# Fitting a helical minibinder to a streptococcal DUF4176 protein

A phenylalanine sits on a helix near the end of the target, a DUF4176 domain-containing protein from Streptococcus, offering its flat, oily ring to a binding partner. The designs below are a ranked series of variants of a 90-residue minibinder that covered this ring. All structures and outcomes here were predicted by computation, and none was measured in an experiment.

Target sequence: MSKKWLPLGTTVTLKNGNQPIMIVGRYQQNKEGQVFDYSGVLNPQGFEDAHSMYLFNESKIDHILFESEFTEYENEYIKQLDAFISMSDNHLK

Starting binder: SNAEEAESLAMARLYLKLFKIFLGRVIKEGKKLNKKERKELIKEARENAKMMRKFVREEIKEPKIAKKLVEKMKELFKEMVEEVEEMSKQ

The predicted pose of the binder on its target:
């Protein structure tokens, strides 16, 4: 079963977090090579510089404050992302 | 067309990024395994990589871009295998 991604532009709160985060990316890697479900920027600050990006997994999401909508372009991109990820080895938990 | 070429390049960048992440994860998993388990890991990774290369050929519309990406993927896979196999020699 493919992963159910939230649309870009969706704003969430995180467990133990203080400020909302707007999702701007998916399947992102930190400097240590760890892969996270999402990248986002703080609401209300938005993007300011390279240090504005926070990485987090779906399990850390507490509430969805605003759920955006998918575009046709985004649906196609997600299809390609999911297809490629599904071919990856699941041994790497 | 220029639009198709631009789209193909963007897709190639995505697939290469994801493939590198996949290879890095295989290497990281290999460090936790013994020699026998690493052989099985490489065998499974090779099958996954074959499916990924087939997918690239089918999805990227510009044949030159697809071919170049597939060759890069083969090169990177070979380097990953060499790295994992070196873990077993000591």
């Amino acid at each position: 079963m493919s992963k159910k991604w939230l649309p870009l532009g969706t704003t969430v709160t995180l467990k133990n977090g203080n400020q909302p985060i707007m999702i701007v990316g998916r399947y992102q890697q930190n400097k240590e090579g760890q892969v996270f479900d999402y990248s986002g920027v703080l609401n209300p600050q938005g993007f300011e510089d390279a240090h504005s990006m926070y990485l987090f997994n779906e399990s850390k999401i507490d509430h969805i404050l605003f759920e955006s909508e998918f575009t046709e372009y985004e649906n196609e991109y997600i299809k390609q992302l999911d297809a490629f990820i599904s071919m990856s080895d699941n041994h790497l938990k | 067309s220029n639009a198709e070429e631009a789209e193909s390049l963007a897709m190639a960048r995505l697939y290469l990024k994801l493939f590198k992440i996949f290879l890095g994860r295989v290497i990281k998993e290999g460090k936790k395994l013994n020699k026998k388990e690493r052989k099985e890991l490489i065998k499974e990774a090779r099958e996954n990589a074959k499916m990924m290369r087939k997918f690239v050929r089918e999805e990227i519309k510009e044949p030159k871009i697809a071919k170049k990406l597939v060759e890069k993927m083969k090169e990177l896979f070979k380097e990953m295998v060499e790295e994992v196999e070196e873990m077993s020699k000591q």

In the starting model, binder residues Y15, L18 and F19 from helix 1 joined M52 and F55 from helix 2 around that phenylalanine, target F84. Helix 1 also reached target Y27 and Q29, on a loop and its adjoining strand. Each design added mutations to the best binder so far, called the template, and was compared with it.

## 1. Y15→R + E59→R

Binder Y15 hydrogen-bonded to target Q80 and lay against F84, while E59, on helix 2, only grazed Q80. The variant was predicted to bind far less strongly than the template, which was kept.

No reliable bound arrangement emerged. Trading an aromatic ring for a charge beside target F84 is a plausible cause, although the two mutations were not separated.

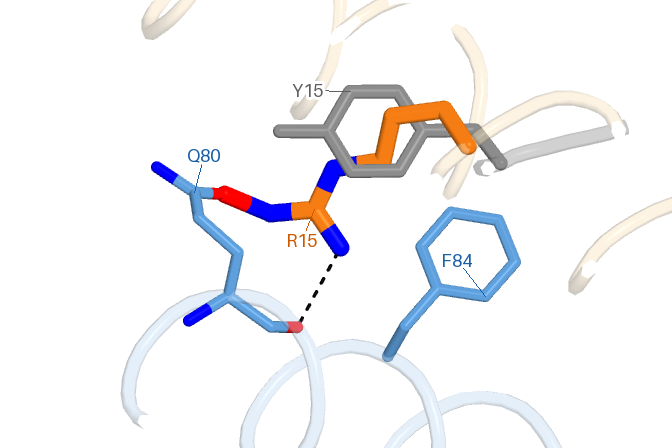
Y15→R near target Q80 and F84, with the old side chain in gray, the new one in orange and target residues in blue. Each close-up shows one of several predicted models, with close polar atoms joined by dashes; a bond that most other predictions lack is treated as absent in the text.

## 2. E29→H + E44→D

Binder E29, on helix 1, had no lasting contact with the target, and E44, on helix 2, just brushed target H91. With both mutations, the modelled complex seemed about as tightly bound, and the template stayed.

H29 found no steady partner either, and D44 remained at the fringe of H91. Both positions probably contributed too little for these swaps to matter.

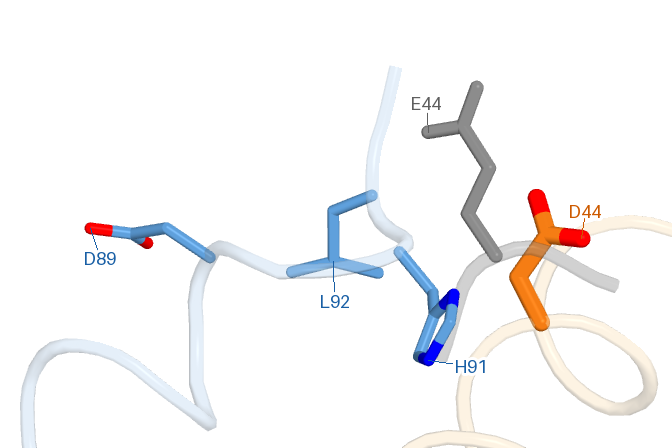
E44→D beside target D89, H91 and L92.

## 3. M73→Y

From binder helix 3, M73 scarcely reached target F84. The predicted outcome of M73→Y was an essentially unchanged complex stability, so it was not carried forward.

The tyrosine did settle against F84, and binder R25 gained a hydrogen bond to target S88. These extra contacts brought no evident benefit, perhaps because the ring was already well covered.

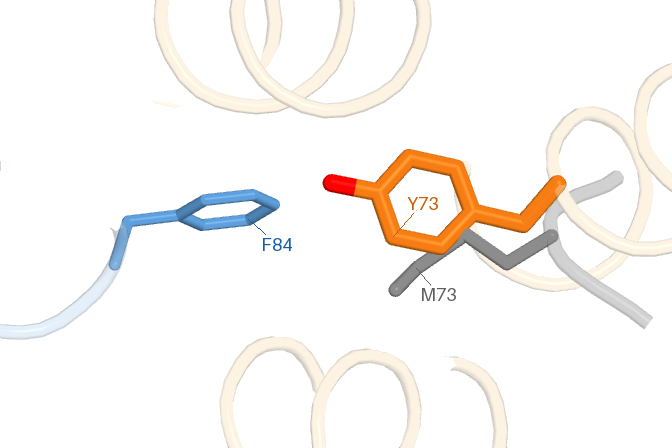
M73→Y beside target F84.

## 4. F22→N + E44→N

F22, on binder helix 1, rested on target S88, while E44 skimmed target H91. In simulations of the complex, this variant was predicted to bind far less favorably than the template, and it was dropped.

The binder could not be placed with confidence. Since position 44 had tolerated aspartate, suspicion falls mainly on replacing the large ring at 22 with a small polar amide.

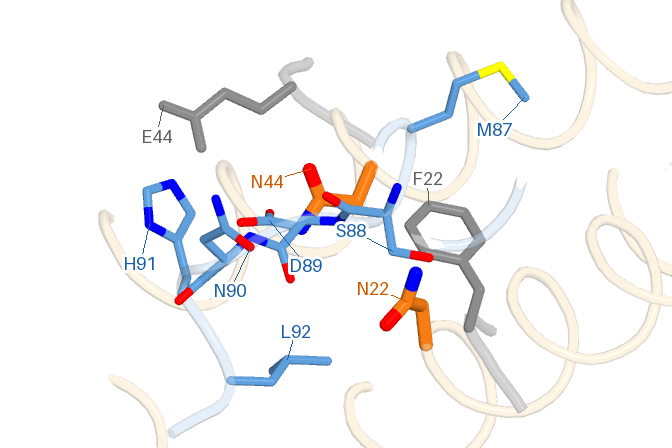
F22→N + E44→N laid onto the template's pose, with target residues M87 through L92.

## 5. K28→Q + N48→K

Binder K28, on helix 1, lightly touched target E32, and N48, on helix 2, did the same with target M87 and S88. Together these mutations improved predicted binding, and the design became the template.

K48 hydrogen-bonded to the backbone of target S88 and leaned on L92, whereas binder Q28 held no steady contact. Lysine's reach may explain the gain, as its amine can meet a backbone carbonyl while its carbon chain covers a leucine. Neither mutation was tried alone, however.

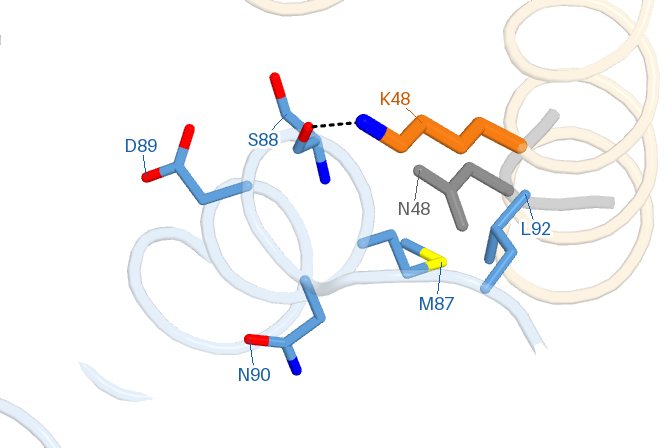
N48→K with target M87, S88, D89, N90 and L92.

## 6. M52→V

Binder M52 spanned F84, M87 and S88 on the target helix. When binding was computed, the valine variant held less strongly than the template and was set aside.

V52 kept F84 and M87 but lost S88, and binder F19 came away from F84. New contacts from binder I21 to target Q29 and binder Q28 to target E32 did not compensate. Short, branched valine probably could not fill methionine's space.

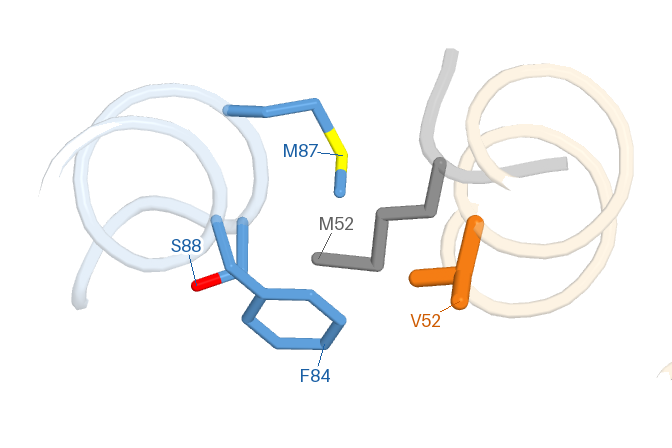
M52→V facing target F84, M87 and S88.

## 7. I21→V + E47→P

Binder I21, on helix 1, nestled against target Y27 and Q29, while E47, on helix 2, hardly met target L92. With this pair, the modelled complex seemed more loosely bound, so the template stood.

V21 kept both partners, and P47 had no stable contact. The contacts leave the loss largely unexplained, but proline may have strained helix 2, and valine offers less surface to bury.

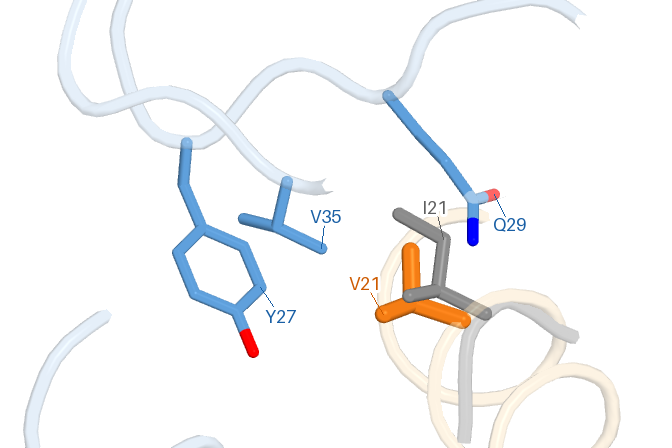
I21→V with target Y27, Q29 and V35.

## 8. M11→T + I21→N

On binder helix 1, M11 lay against target Q80, and I21 against target Y27 and Q29. The predicted effect was to destabilize the complex, and neither mutation was kept.

T11 still met Q80. N21 made a backbone hydrogen bond with Q29 but gave up the isoleucine's packing. Binder R25 shifted from target D89 toward Q29 and G33, F19 lost target F84, and K48 lost its bond to target S88. Alongside design 7, this suggests that position 21 needs hydrophobic bulk, though both designs carried a second mutation.

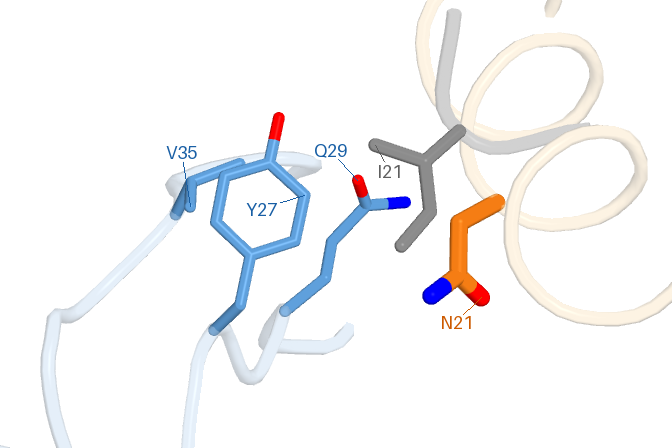
I21→N with target Y27, Q29 and V35.

## 9. F22→Y + E47→N

Binder F22 sat on target S88, and E47 was at the margin of target L92. In the modelled complex, the variant bound about as favorably as the template, which remained in place.

Y22 kept S88, added target H91 and L92, and hydrogen-bonded to H91, while N47 had no regular partner. Binder K48 left L92 and moved its hydrogen bond from the backbone of target S88 to that of M87. Keeping an aromatic ring apparently preserved the fit, with gains and losses perhaps cancelling.

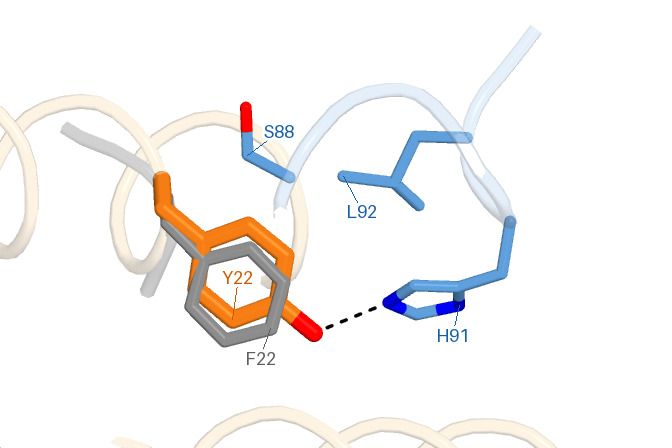
F22→Y among target S88, H91 and L92.

## 10. R25→A

R25, on binder helix 1, formed a hydrogen bond with target Y27 and a salt bridge with D89. Cutting it back to alanine left predicted binding much the same, and the template was retained.

A25 merely grazed target Q29. Polar bonds at a protein surface compete with water, so the arginine's may have been worth little overall.

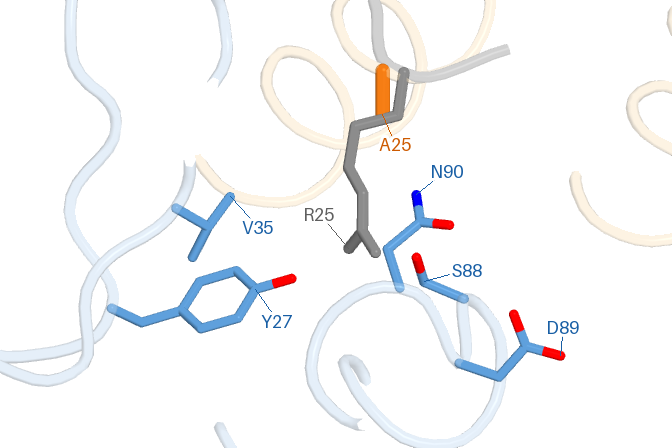
R25→A with target Y27, V35, S88, D89 and N90.

## 11. L18→I + F22→L

On binder helix 1, L18 was tucked among target Y27, L81 and F84, and F22 covered S88. The variant was computed to bind far less strongly than the template and went no further.

Its position on the target was too uncertain to read contacts from. Both replacements were hydrophobic, so shape was the likely problem: isoleucine branches closer to the backbone, and leucine lacks a flat ring. Either or both could be responsible.

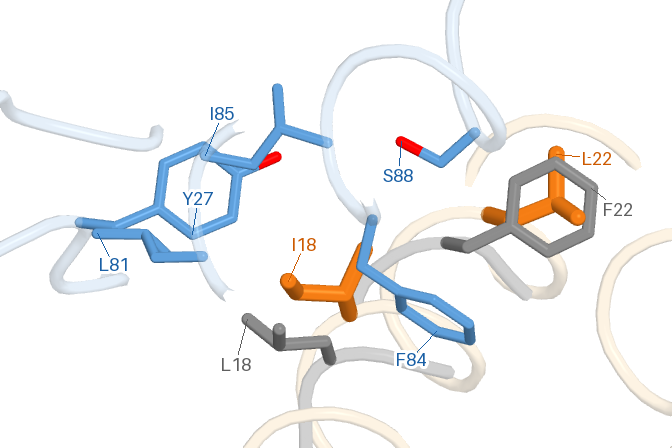
L18→I + F22→L with target Y27, L81, F84, I85 and S88.

## 12. E44→I + K48→D

On binder helix 2, E44 skirted target H91 and L92, while K48 bonded to the backbone of target S88 and lay along L92. With these mutations, the predicted complex seemed looser, and they were discarded.

Both new residues gathered on target H91, with D48 hydrogen-bonding to it. Aspartate is short and, when charged, cannot donate a hydrogen bond to a carbonyl, which may have made it a poor substitute. A cost from I44 is also possible.

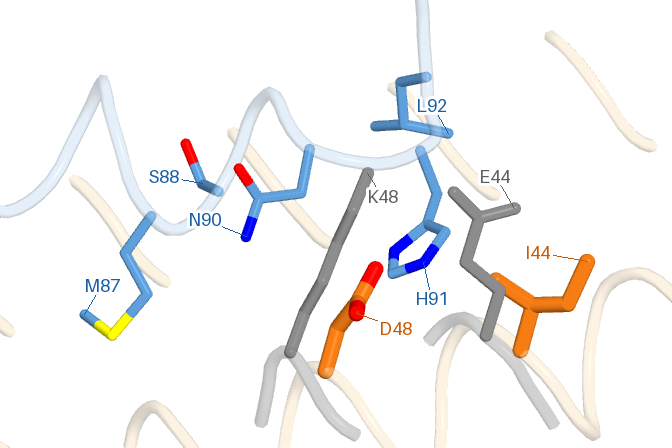
E44→I + K48→D with target M87, S88, N90, H91 and L92.

## 13. M52→L

The template's M52 bridged target F84, M87 and S88. The computed outcome of M52→L was a complex of about equal stability, so methionine stayed.

L52 held all three partners, although binder K48 lost its bond to the S88 backbone. Leucine reaches farther than valine, which supports the idea that this position needs hydrophobic length more than methionine itself.

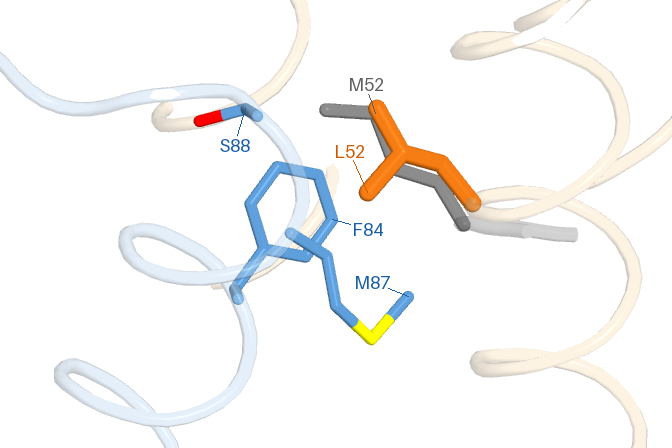
M52→L facing target F84, M87 and S88.

## 14. M11→Q + R25→M

Binder M11 rested on target Q80, and R25 made its polar links to target Y27 and D89. This variant was predicted to bind more favorably than the template and replaced it.

Q11 only brushed Q80, while M25 settled onto target V35. Binder L18 also reached target I85, and I21 gained a backbone hydrogen bond with target Q29. Since simply removing the arginine had been neutral, a new hydrophobic contact on the strand is an appealing explanation, but Q11 may share the credit.

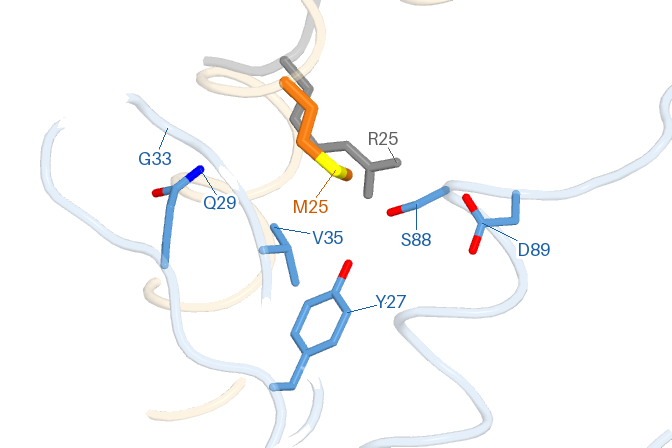
R25→M with target Y27, Q29, G33, V35, S88 and D89.

## 15. F22→I + G24→S

Binder F22 still lay over target S88, and nearby G24 made glancing contact with target Q29. This pair sharply worsened predicted binding and was not adopted.

I22 barely reached target F84 and S88, and S24 stayed marginal to Q29. Binder L18 lost target I85, and F19 lost F84. Every design without an aromatic ring at 22 had fared far worse, suggesting that the ring supported neighboring packing, though it was never mutated alone.

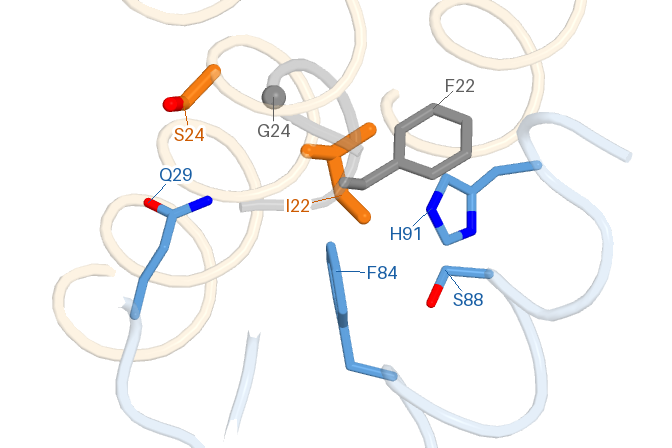
F22→I + G24→S with target Q29, F84, S88 and H91.

## 16. K17→R

K17, on binder helix 1, hovered at the edge of target R26, Y27, Q28 and Y77. The arginine variant was predicted to bind more strongly and became the template.

R17 hydrogen-bonded to target Y77 and to the backbone of Y27. The charge was unchanged, so the gain probably came from arginine's longer reach and forked tip, which can engage two partners at once.

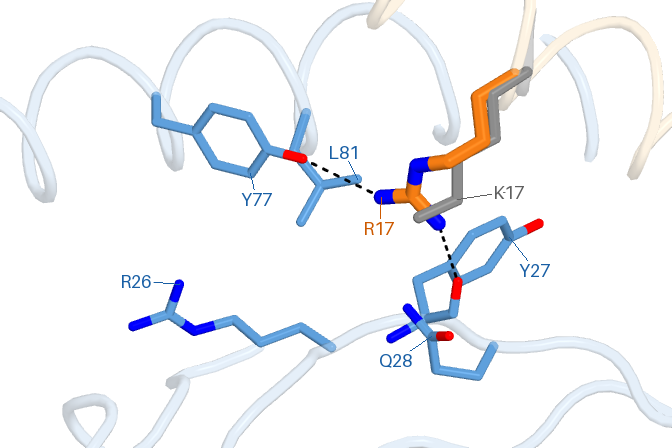
K17→R with target R26, Y27, Q28, Y77 and L81.

## The best design

Design 16 ranked highest, with predicted binding far better than the start and a confidently modelled interface. It carried M11→Q + K17→R + R25→M + K28→Q + N48→K.

Final binder: SNAEEAESLAQARLYLRLFKIFLGMVIQEGKKLNKKERKELIKEAREKAKMMRKFVREEIKEPKIAKKLVEKMKELFKEMVEEVEEMSKQ

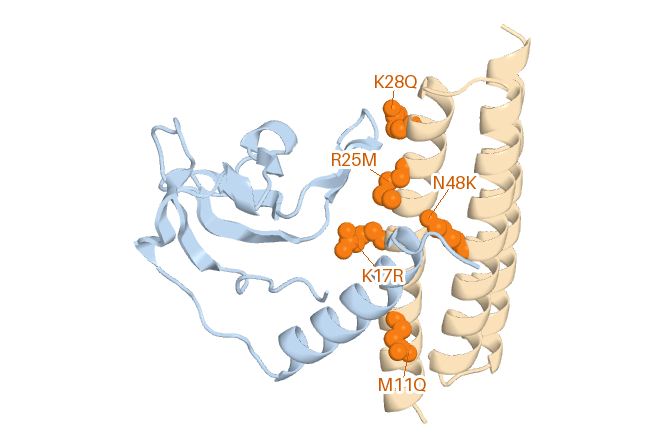
The whole final complex, with the target in pale blue, the binder in pale orange and side chains that differ from the start as orange spheres.

## What this target wants from a binder

The predictions favor a closely fitted hydrophobic core around target F84, built from binder Y15, L18, F19, M52 and F55 and flanked by L14 and M51. They point to a long hydrophobic side chain at 52, either methionine or leucine. With less certainty, because the mutations were paired, they favor aromatic rings at 15 and 22, leucine at 18 and isoleucine at 21.

Around that core, the models favor arginine at 17 to link target Y27 and Y77, methionine at 25 against target V35, and lysine at 48 to reach the target backbone at S88 and N90. Glutamines at 11 and 28 accompanied those last two gains, and binder Q28 ultimately met target E32 and G33.

The predictions argue against shrinking, reshaping or charging the core side chains, and probably against aspartate at 48 or proline within helix 2. They also caution against chasing contacts for their own sake, since tyrosines at 22 and 73 made new ones without improving predicted binding.